Tuning a nanobody against a NUDIX domain protein

The starting design is a 119-residue nanobody, modelled with its CDR3 loop lying along a strand of its target, a NUDIX domain-containing protein from a Chloroflexota bacterium. All structures and binding changes here come from computer prediction, with nothing measured at the bench.

Target: MVIRLPRSGNFTILPAMNAVFYRAAGGIVVRGKEVLVLRKLTKGEWMLPKGKVEDGETLEAAALRETREETGYRNPRVLTNLGTERAEFWLNNRRITRDETYFLMDLMDETRDEFPTHDDAEWDRAIFELHWIPLAEASERLDFEPAREFMRRAAQWLAAHYNHHHGSA

Starting nanobody: QVQLQESGGGLVQAGGSLRLSCAASGSVSRIRITGWYRQAPGKLRELVAAISRSDSTHYADSVKGRFTISRDNAKNTVYLQMNSLKAEDTAVYYCNALVYSSSTNRSYWGQGTQVTVSS

The predicted pose of the binder on its target:
């Protein structure tokens, strides 16, 4: 599936030598009028739960898995697909193309595992602060434009389909 | 409401050793992960080593085999033993305590201690 990205600088998508493609999926978790955001401790970056989609995994399953792994909440539930945005960038002489898909979620309950201490491969992803912040402030708090756009879509969807007073409380 | 005090930094020749200490006070029973981070001038802060409440440990690839993180629960202190030091280990070293609550994770930082490795 080819996904059109907003153009920046008149780039044309061309087949790339040594190109790498992968998909990532993430979650915007709401609770009442609040949304869950992460702060990565290394650089203090504000972001959303997100990670690579594994072979044979659906986008929704990956988003739920990454949300559980990065936040400890055991029981997120998908409300809707907020769409996909494509990013293209260069790294170590490779052209990277990454599709990022986000799902709006709530929590079926607030059961939460203690901060996971997995094998070495998972440690870098386990070192996040978790913050429940007002939904109205969340887009401006996030450090990356793709996440800000998905947050705006989440707010629009909730205003149209899901009253915070009736749905989450 | 965790306070962290680093100590043990200083000037050392390449190949030498230092031991950093991070003493924690306040709500120390809620600390789930204590980590050491470092930042050299003009570079991003990076995780060096971390230790969980259950004594699971993690190290950056650049320090594996040379650095050891450990904890003394009686003193509420986490140590970073740094052996075979190299010039590239020169940085300000920061202690961080990640504190778990039922709904959030929040962290607390120390003031930092300078480590300088001379050749």
């Amino acid at each position: 599936m080819v996904i059109r990205l907003p153009r920046s600088g008149n780039f044309t998508i061309l087949p790339a030598m040594n190109a790498v493609f992968y998909r990532a999926a993430g979650g915007i978790v709401v609770r009442g009028k609040e949304v869950l955001v992460l702060r990565k401790l290394t650089k203090g970056e504000w972001m959303l739960p997100k990670g690579k989609v594994e072979d044979g995994e659906t986008l929704e399953a990956a988003a739920l898995r990454e949300t559980r792994e990065e936040t400890g909440y055991r029981n997120p539930r998908v409300l809707t697909n907020l769409g996909t945005e494509r990013a293209e960038f260069w790294l170590n002489n490779r052209r990277i193309t990454r599709d990022e898909t986000y799902f709006l979620m709530d929590l079926m309950d607030e059961t939460r595992d203690e901060f996971p201490t997995h094998d070495d491969a998972e440690w870098d992803r386990a070192i996040f602060e978790l913050h429940w912040i007002p939904l109205a402030e969340a887009s401006e708090r996030l450090d990356f434009e793709p996440a800000r756009e998905f947050m705006r879509r989440a707010a629009q969807w909730l205003a149209a389909h899901y009253n915070h007073h009736h749905g989450s409380a | 409401q965790v306070q962290l005090q680093e100590s043990g930094g200083g000037l050392v020749q390449a190949g030498g050793s230092l031991r950093l200490s991070c003493a924690a006070s306040g709500s120390v029973s809620r600390i789930r992960i204590t980590g050491w981070y470092r930042q050299a001038p003009g570079k991003l802060r990076e995780l060096v080593a971390a230790i969980s409440r259950s004594d699971s440990t993690h190290y950056a690839d650049s320090v594996k085999g040379r650095f050891t993180i450990s904890r003394d629960n009686a003193k509420n202190t986490v140590y970073l033993q740094m052996n075979s030091l190299k010039a590239e280990d020169t940085a300000v070293y920061y202690c961080n305590a990640l504190v778990y609550s039922s709904s959030t994770n929040r962290s607390y930082w120390g003031q930092g201690t300078q480590v300088t490795v001379s050749s």

Numbering runs sequentially along each chain, without an antibody scheme. CDR3 follows the target strand from Phe128 to Trp132 and reaches the target loop carrying Arg112 and Glu114. The nanobody's Ile33, Ala50, Ser52 and His58 gather around target Trp123, on a helix, while framework Tyr37 rests against target Leu41. Each round mutates the template, meaning the best design so far.

Q: What does Thr104Arg + Asn105Gln do in CDR3?

A: Computed binding goes down sharply. Asn105 had hydrogen-bonded to target Arg112, Phe128 and Leu130, while Thr104 only grazed the surface. The variant cannot be placed reliably, so what the longer side chains do is unclear.

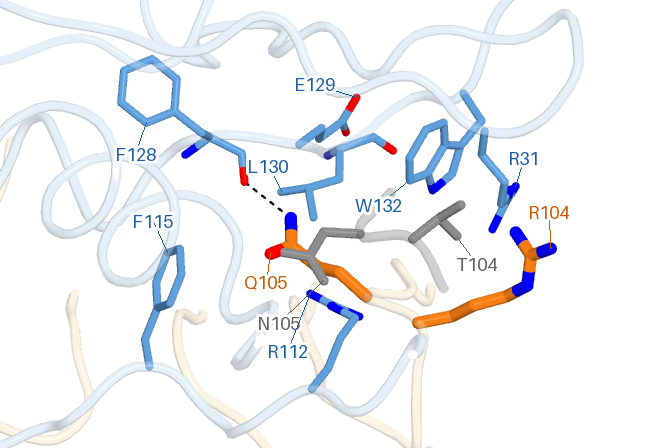
Thr104Arg + Asn105Gln near target Arg112 and Leu130, with old side chains gray, new ones orange and target residues blue. Only one of the repeated predictions is pictured each time, with dashes for its possible hydrogen bonds; a bond that most other predictions lack is treated as absent in the text.

Q: How about Ser52Thr + Arg106Gly, in CDR2 and CDR3?

A: The pair is predicted to bind worse. Residue 52 trades contact with target Trp123 for a hydrogen bond to target Asp120. Gly106 gives up the packing against target His131, and neighboring Ser107 loses its backbone bond to target Glu129. Either mutation could be responsible.

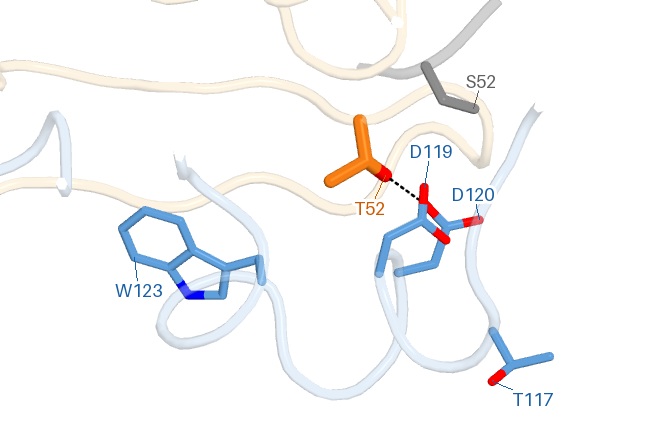
Ser52Thr beside target Asp120 and Trp123.

Q: What happens with Tyr100Lys in CDR3?

A: It comes out far behind in the prediction, with no dependable pose. Tyr100 lay against target Arg112 and Glu114 and hydrogen-bonded to the Arg112 backbone. A flexible, positive lysine is probably a poor substitute for a flat ring beside arginine.

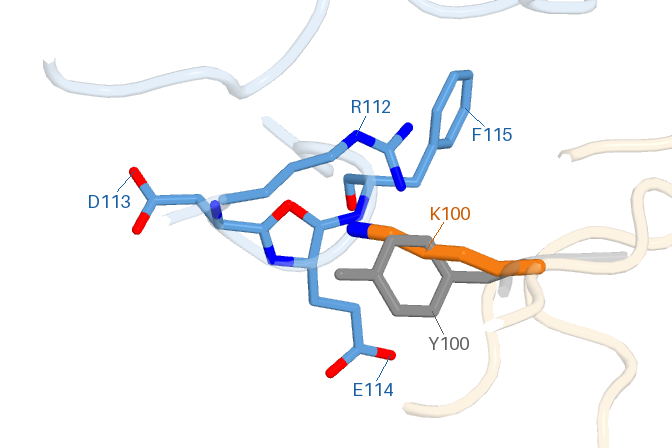
Tyr100Lys laid onto the template's pose, near target Arg112 and Glu114.

Q: And Ser52Asn + Thr104Asn?

A: Computed binding goes down. Asn52 still touches target Trp123, and Asn104 adds a backbone hydrogen bond to target Arg112, so the contacts do not explain the decline.

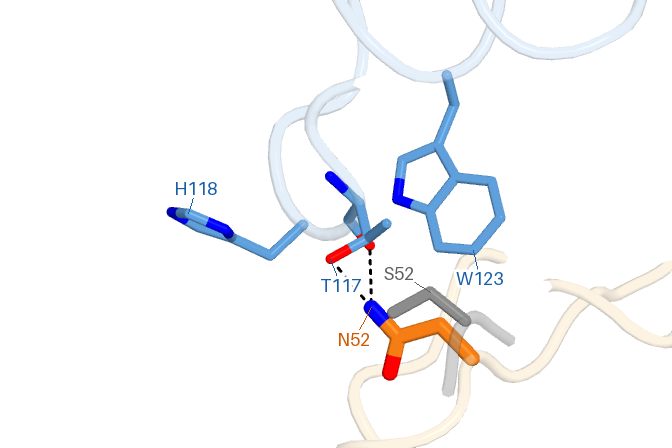
Ser52Asn with target Thr117, His118 and Trp123.

Q: What does Ser103Asp do in CDR3?

A: Predicted binding is about the same, and the starting design remains the template. Aspartate keeps the backbone hydrogen bonds to target Tyr73 and Trp132 and adds a salt bridge to target Arg31. Pairing charges means shedding water, which may cancel the benefit.

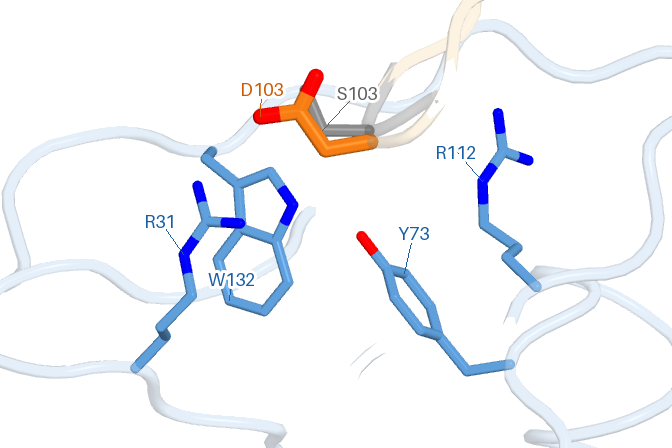
Ser103Asp with target Arg31, Tyr73 and Trp132.

Q: What about Ser102Pro + Ser103Asp?

A: This pair is predicted to bind better and becomes the template. Ser102 only brushed target Arg112, whereas Pro102 makes a backbone hydrogen bond to it. Asp103 again pairs with target Arg31, despite the like charge of target Glu110 nearby. Since aspartate alone changed little, proline seems to make the difference, perhaps by stiffening the loop, though it may need its partner.

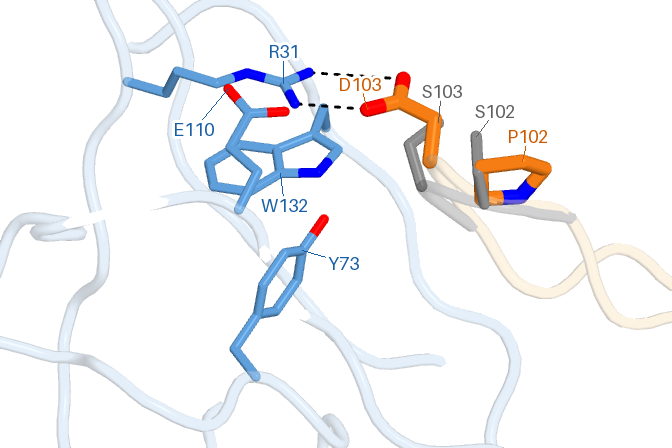
Ser102Pro + Ser103Asp near target Arg31, Glu110 and Trp132.

Q: How does His58Trp fare in CDR2?

A: It comes out behind in the prediction. Both rings sit against target Trp123, and new hydrogen bonds appear elsewhere, to target Leu41, Thr42 and Ala126. These contacts offer no clear reason for the loss.

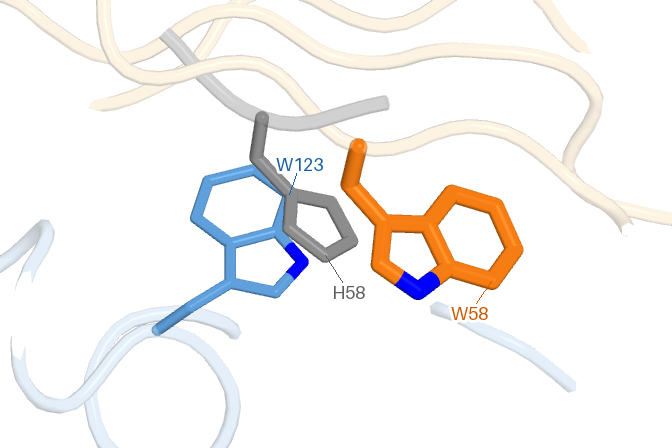
His58Trp beside target Trp123.

Q: What follows from Ile51Thr + Leu98Phe?

A: Computed binding falls steeply, and no trustworthy pose emerges. Ile51 in CDR2 hardly reached the target, while Leu98 in CDR3 nestled against target Phe128 and Glu129. A ring might crowd that spot, or threonine might unsettle the nanobody's own packing.

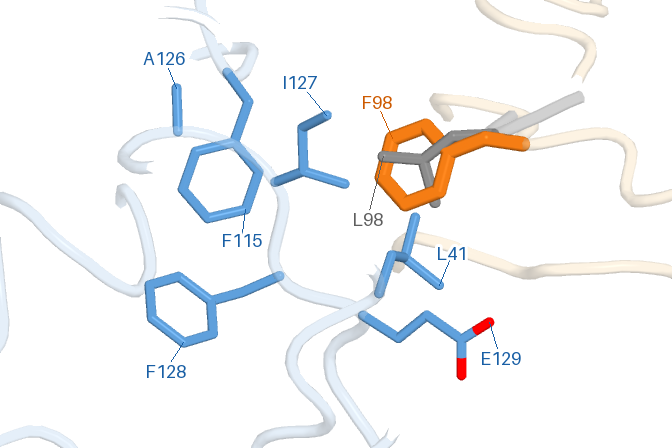
Leu98Phe among target Leu41, Phe128 and Glu129.

Q: What does Pro102Gln do?

A: The variant is predicted to bind far worse and finds no convincing placement. Pro102 had bonded to target Arg112 through its backbone. Glutamine could in principle do the same, which suggests that proline's restraint on loop shape is what matters.

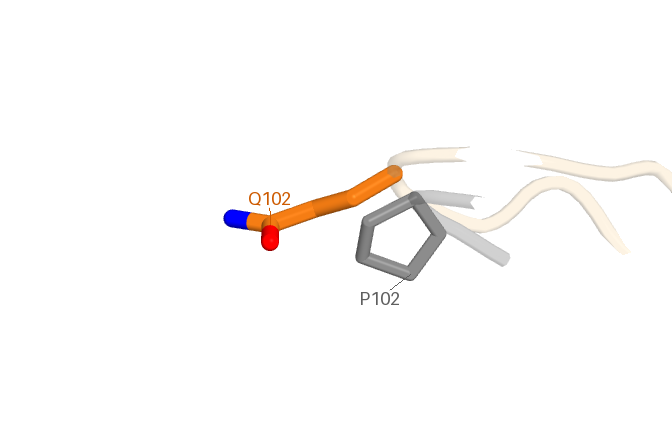
Pro102Gln, with no target residue close enough to be drawn.

Q: How about Arg32Asp + Ser101Leu, in CDR1 and CDR3?

A: Computed binding drops a long way. Arg32 had hydrogen-bonded to the backbone of target Glu114 and leaned on target Phe115. Asp32 holds no steady contact, perhaps repelled by this acidic loop. Leu101 also loses serine's backbone bond to target Arg112, so the blame cannot be assigned.

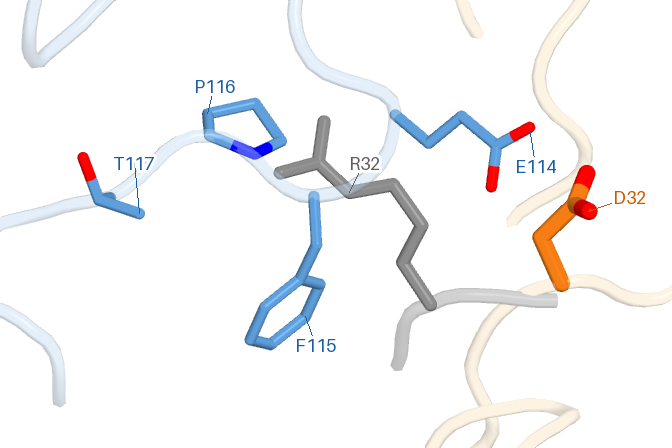
Arg32Asp near target Glu114, Phe115 and Pro116.

Q: And Asp103Pro?

A: It lands far behind in the prediction, without a reliable pose. Asp103 supplied the salt bridge to target Arg31 and backbone bonds to target Tyr73 and Trp132. Uncharged serine did about as well earlier, so proline's rigidity or missing backbone NH is a likelier problem than the lost charge.

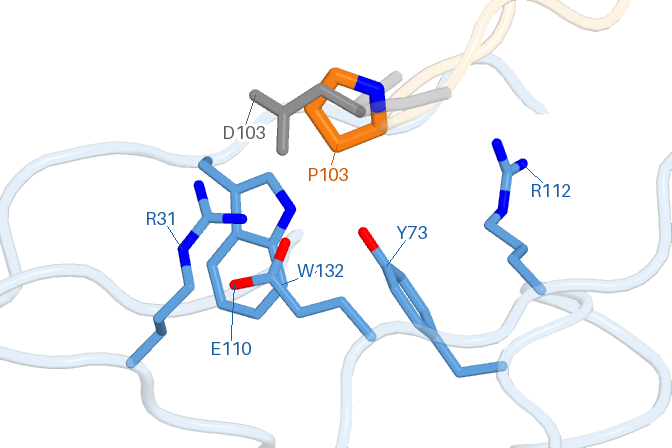
Asp103Pro with target Arg31, Tyr73 and Trp132.

Q: What comes of Ile33Met + Pro102Leu?

A: Predicted binding is far worse, and the placement is uncertain. Ile33 in CDR1 had fitted against target Trp123 and Ala126. The result echoes the earlier replacement of Pro102, although methionine may contribute.

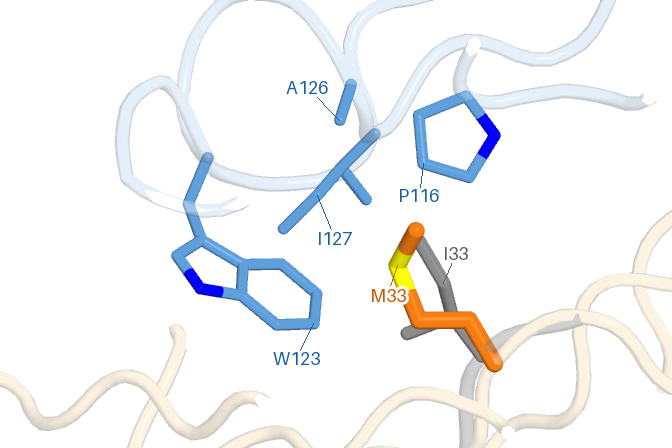
Ile33Met laid onto the template's pose, near target Trp123 and Ala126.

Q: What does Tyr100Trp do?

A: Computed binding goes up, and Trp100 joins Pro102 and Asp103 in the template. Like tyrosine, it lies against target Arg112 and Glu114, and it adds a hydrogen bond to the backbone of target Asp113. Together with the lysine result, this suggests a preference for a broad aromatic ring that can donate a hydrogen bond.

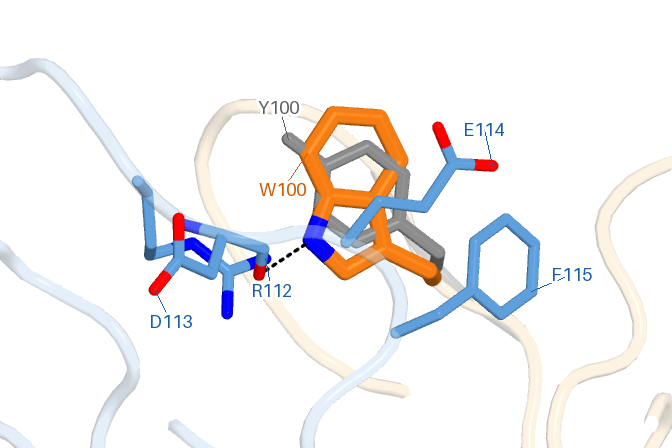
Tyr100Trp beside target Arg112, Asp113 and Glu114.

Q: How does Thr104Arg fare alone?

A: It is predicted to bind much worse. In this template Thr104 hydrogen-bonds to target Arg112 and to the backbone of target Leu130. Arginine keeps only the first bond, and its length and charge may sit badly so near another arginine.

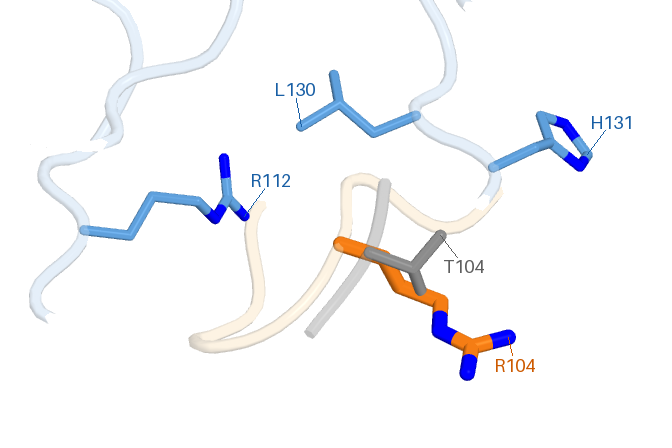
Thr104Arg with target Arg112, Leu130 and His131.

Q: What about Arg106His in CDR3?

A: Computed binding goes down. Both residues only skim target Glu129 and His131, and the nanobody's Asp103 even regains a backbone bond to target Tyr73, leaving the result unexplained.

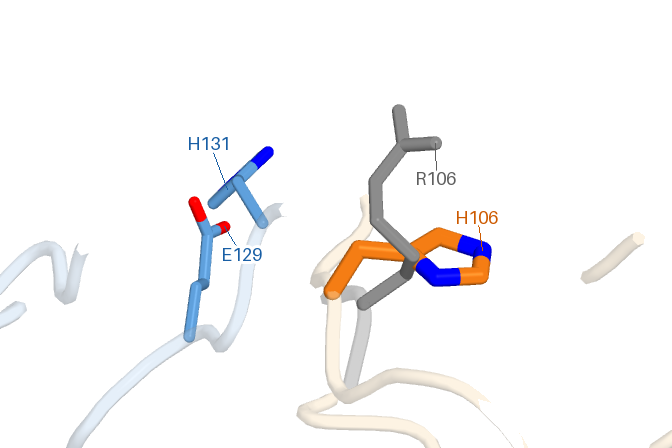
Arg106His near target Glu129 and His131.

Q: What happens with Thr57Leu + Leu98Lys?

A: The pair comes out far behind in the prediction and has no settled pose. Thr57 in CDR2 was at the fringe of the interface. Lysine puts a charge where Leu98 met target Phe128, a plausible cost that this round does not isolate.

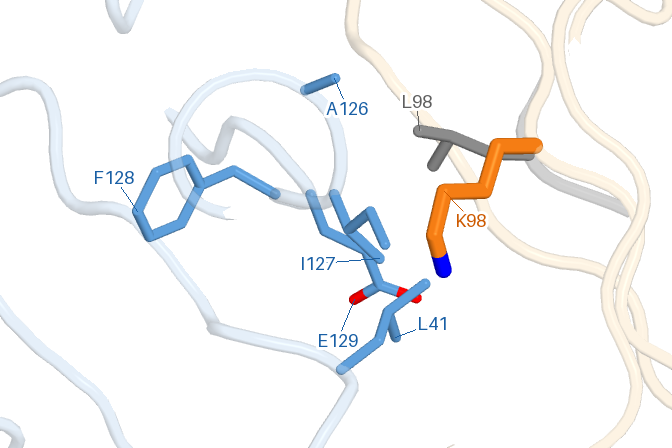
Leu98Lys laid onto the template's pose, near target Leu41, Ile127 and Phe128.

Q: And Ser101Asn + Thr104Met?

A: This variant is predicted to bind worse. Asn101 keeps the backbone bond to target Arg112, but Met104 loses threonine's bonds to target Arg112 and Leu130, and the salt bridge to target Arg31 disappears. That points tentatively to position 104.

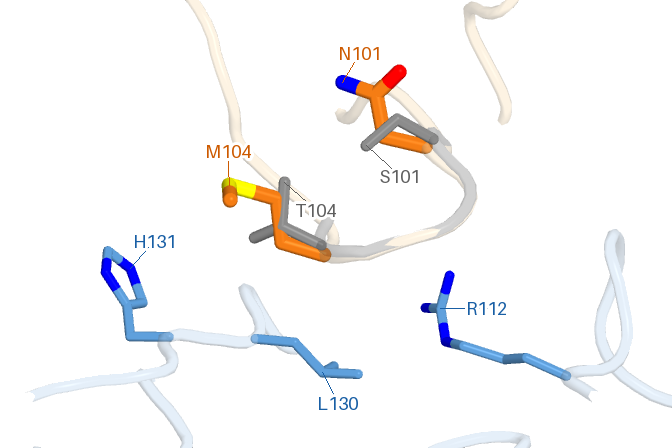
Ser101Asn + Thr104Met near target Arg112 and Leu130.

Q: What does Arg32Phe + Asn105Thr do?

A: It comes out ahead in the prediction, and both mutations enter the template. Phe32 covers target Phe115 and Pro116 as arginine did, and Thr105 preserves asparagine's contacts with target Arg112, Glu129 and Leu130. The nanobody's Arg30 now reaches target Glu114 and Phe115, and Trp100 meets target Thr71, though Pro102 loses its bond to target Arg112. A ring may suit the nonpolar patch, but neither mutation can take sole credit.

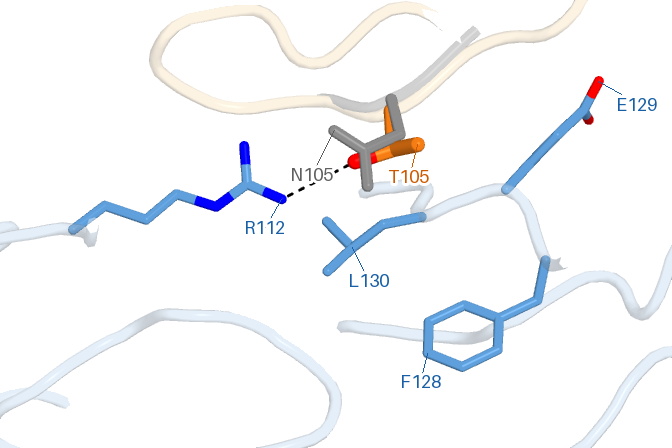
Asn105Thr with target Arg112, Glu129 and Leu130.

The best design overall carries Arg32Phe + Tyr100Trp + Ser102Pro + Ser103Asp + Asn105Thr. It is predicted to bind far better than the start, with a confidently modelled interface.

Final nanobody: QVQLQESGGGLVQAGGSLRLSCAASGSVSRIFITGWYRQAPGKLRELVAAISRSDSTHYADSVKGRFTISRDNAKNTVYLQMNSLKAEDTAVYYCNALVWSPDTTRSYWGQGTQVTVSS

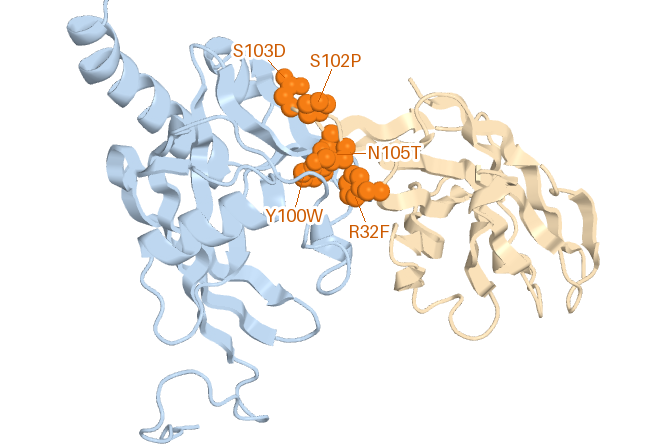
The whole final complex, target pale blue and nanobody pale orange, with side chains that differ from the start as orange spheres.

The predictions favor a CDR3 whose backbone is held against target Arg112 and the strand from Glu129 to Trp132. On the nanobody, that means tryptophan at 100, proline at 102 and short polar side chains at 101, 103, 104 and 105, with Asp103 facing target Arg31. Around this core, Phe32 covers target Phe115 and Pro116, Leu98 supplies nonpolar packing, and Ile33, Ser52 and His58 flank target Trp123.

The clearest things to avoid are lysine at 100, glutamine at 102, proline at 103 and arginine at 104, each a large predicted loss on its own. His58Trp and Arg106His cost less. Mutations at 33, 52 and 98 also fall behind, but only appear in pairs, so the case for leaving those positions alone is less certain.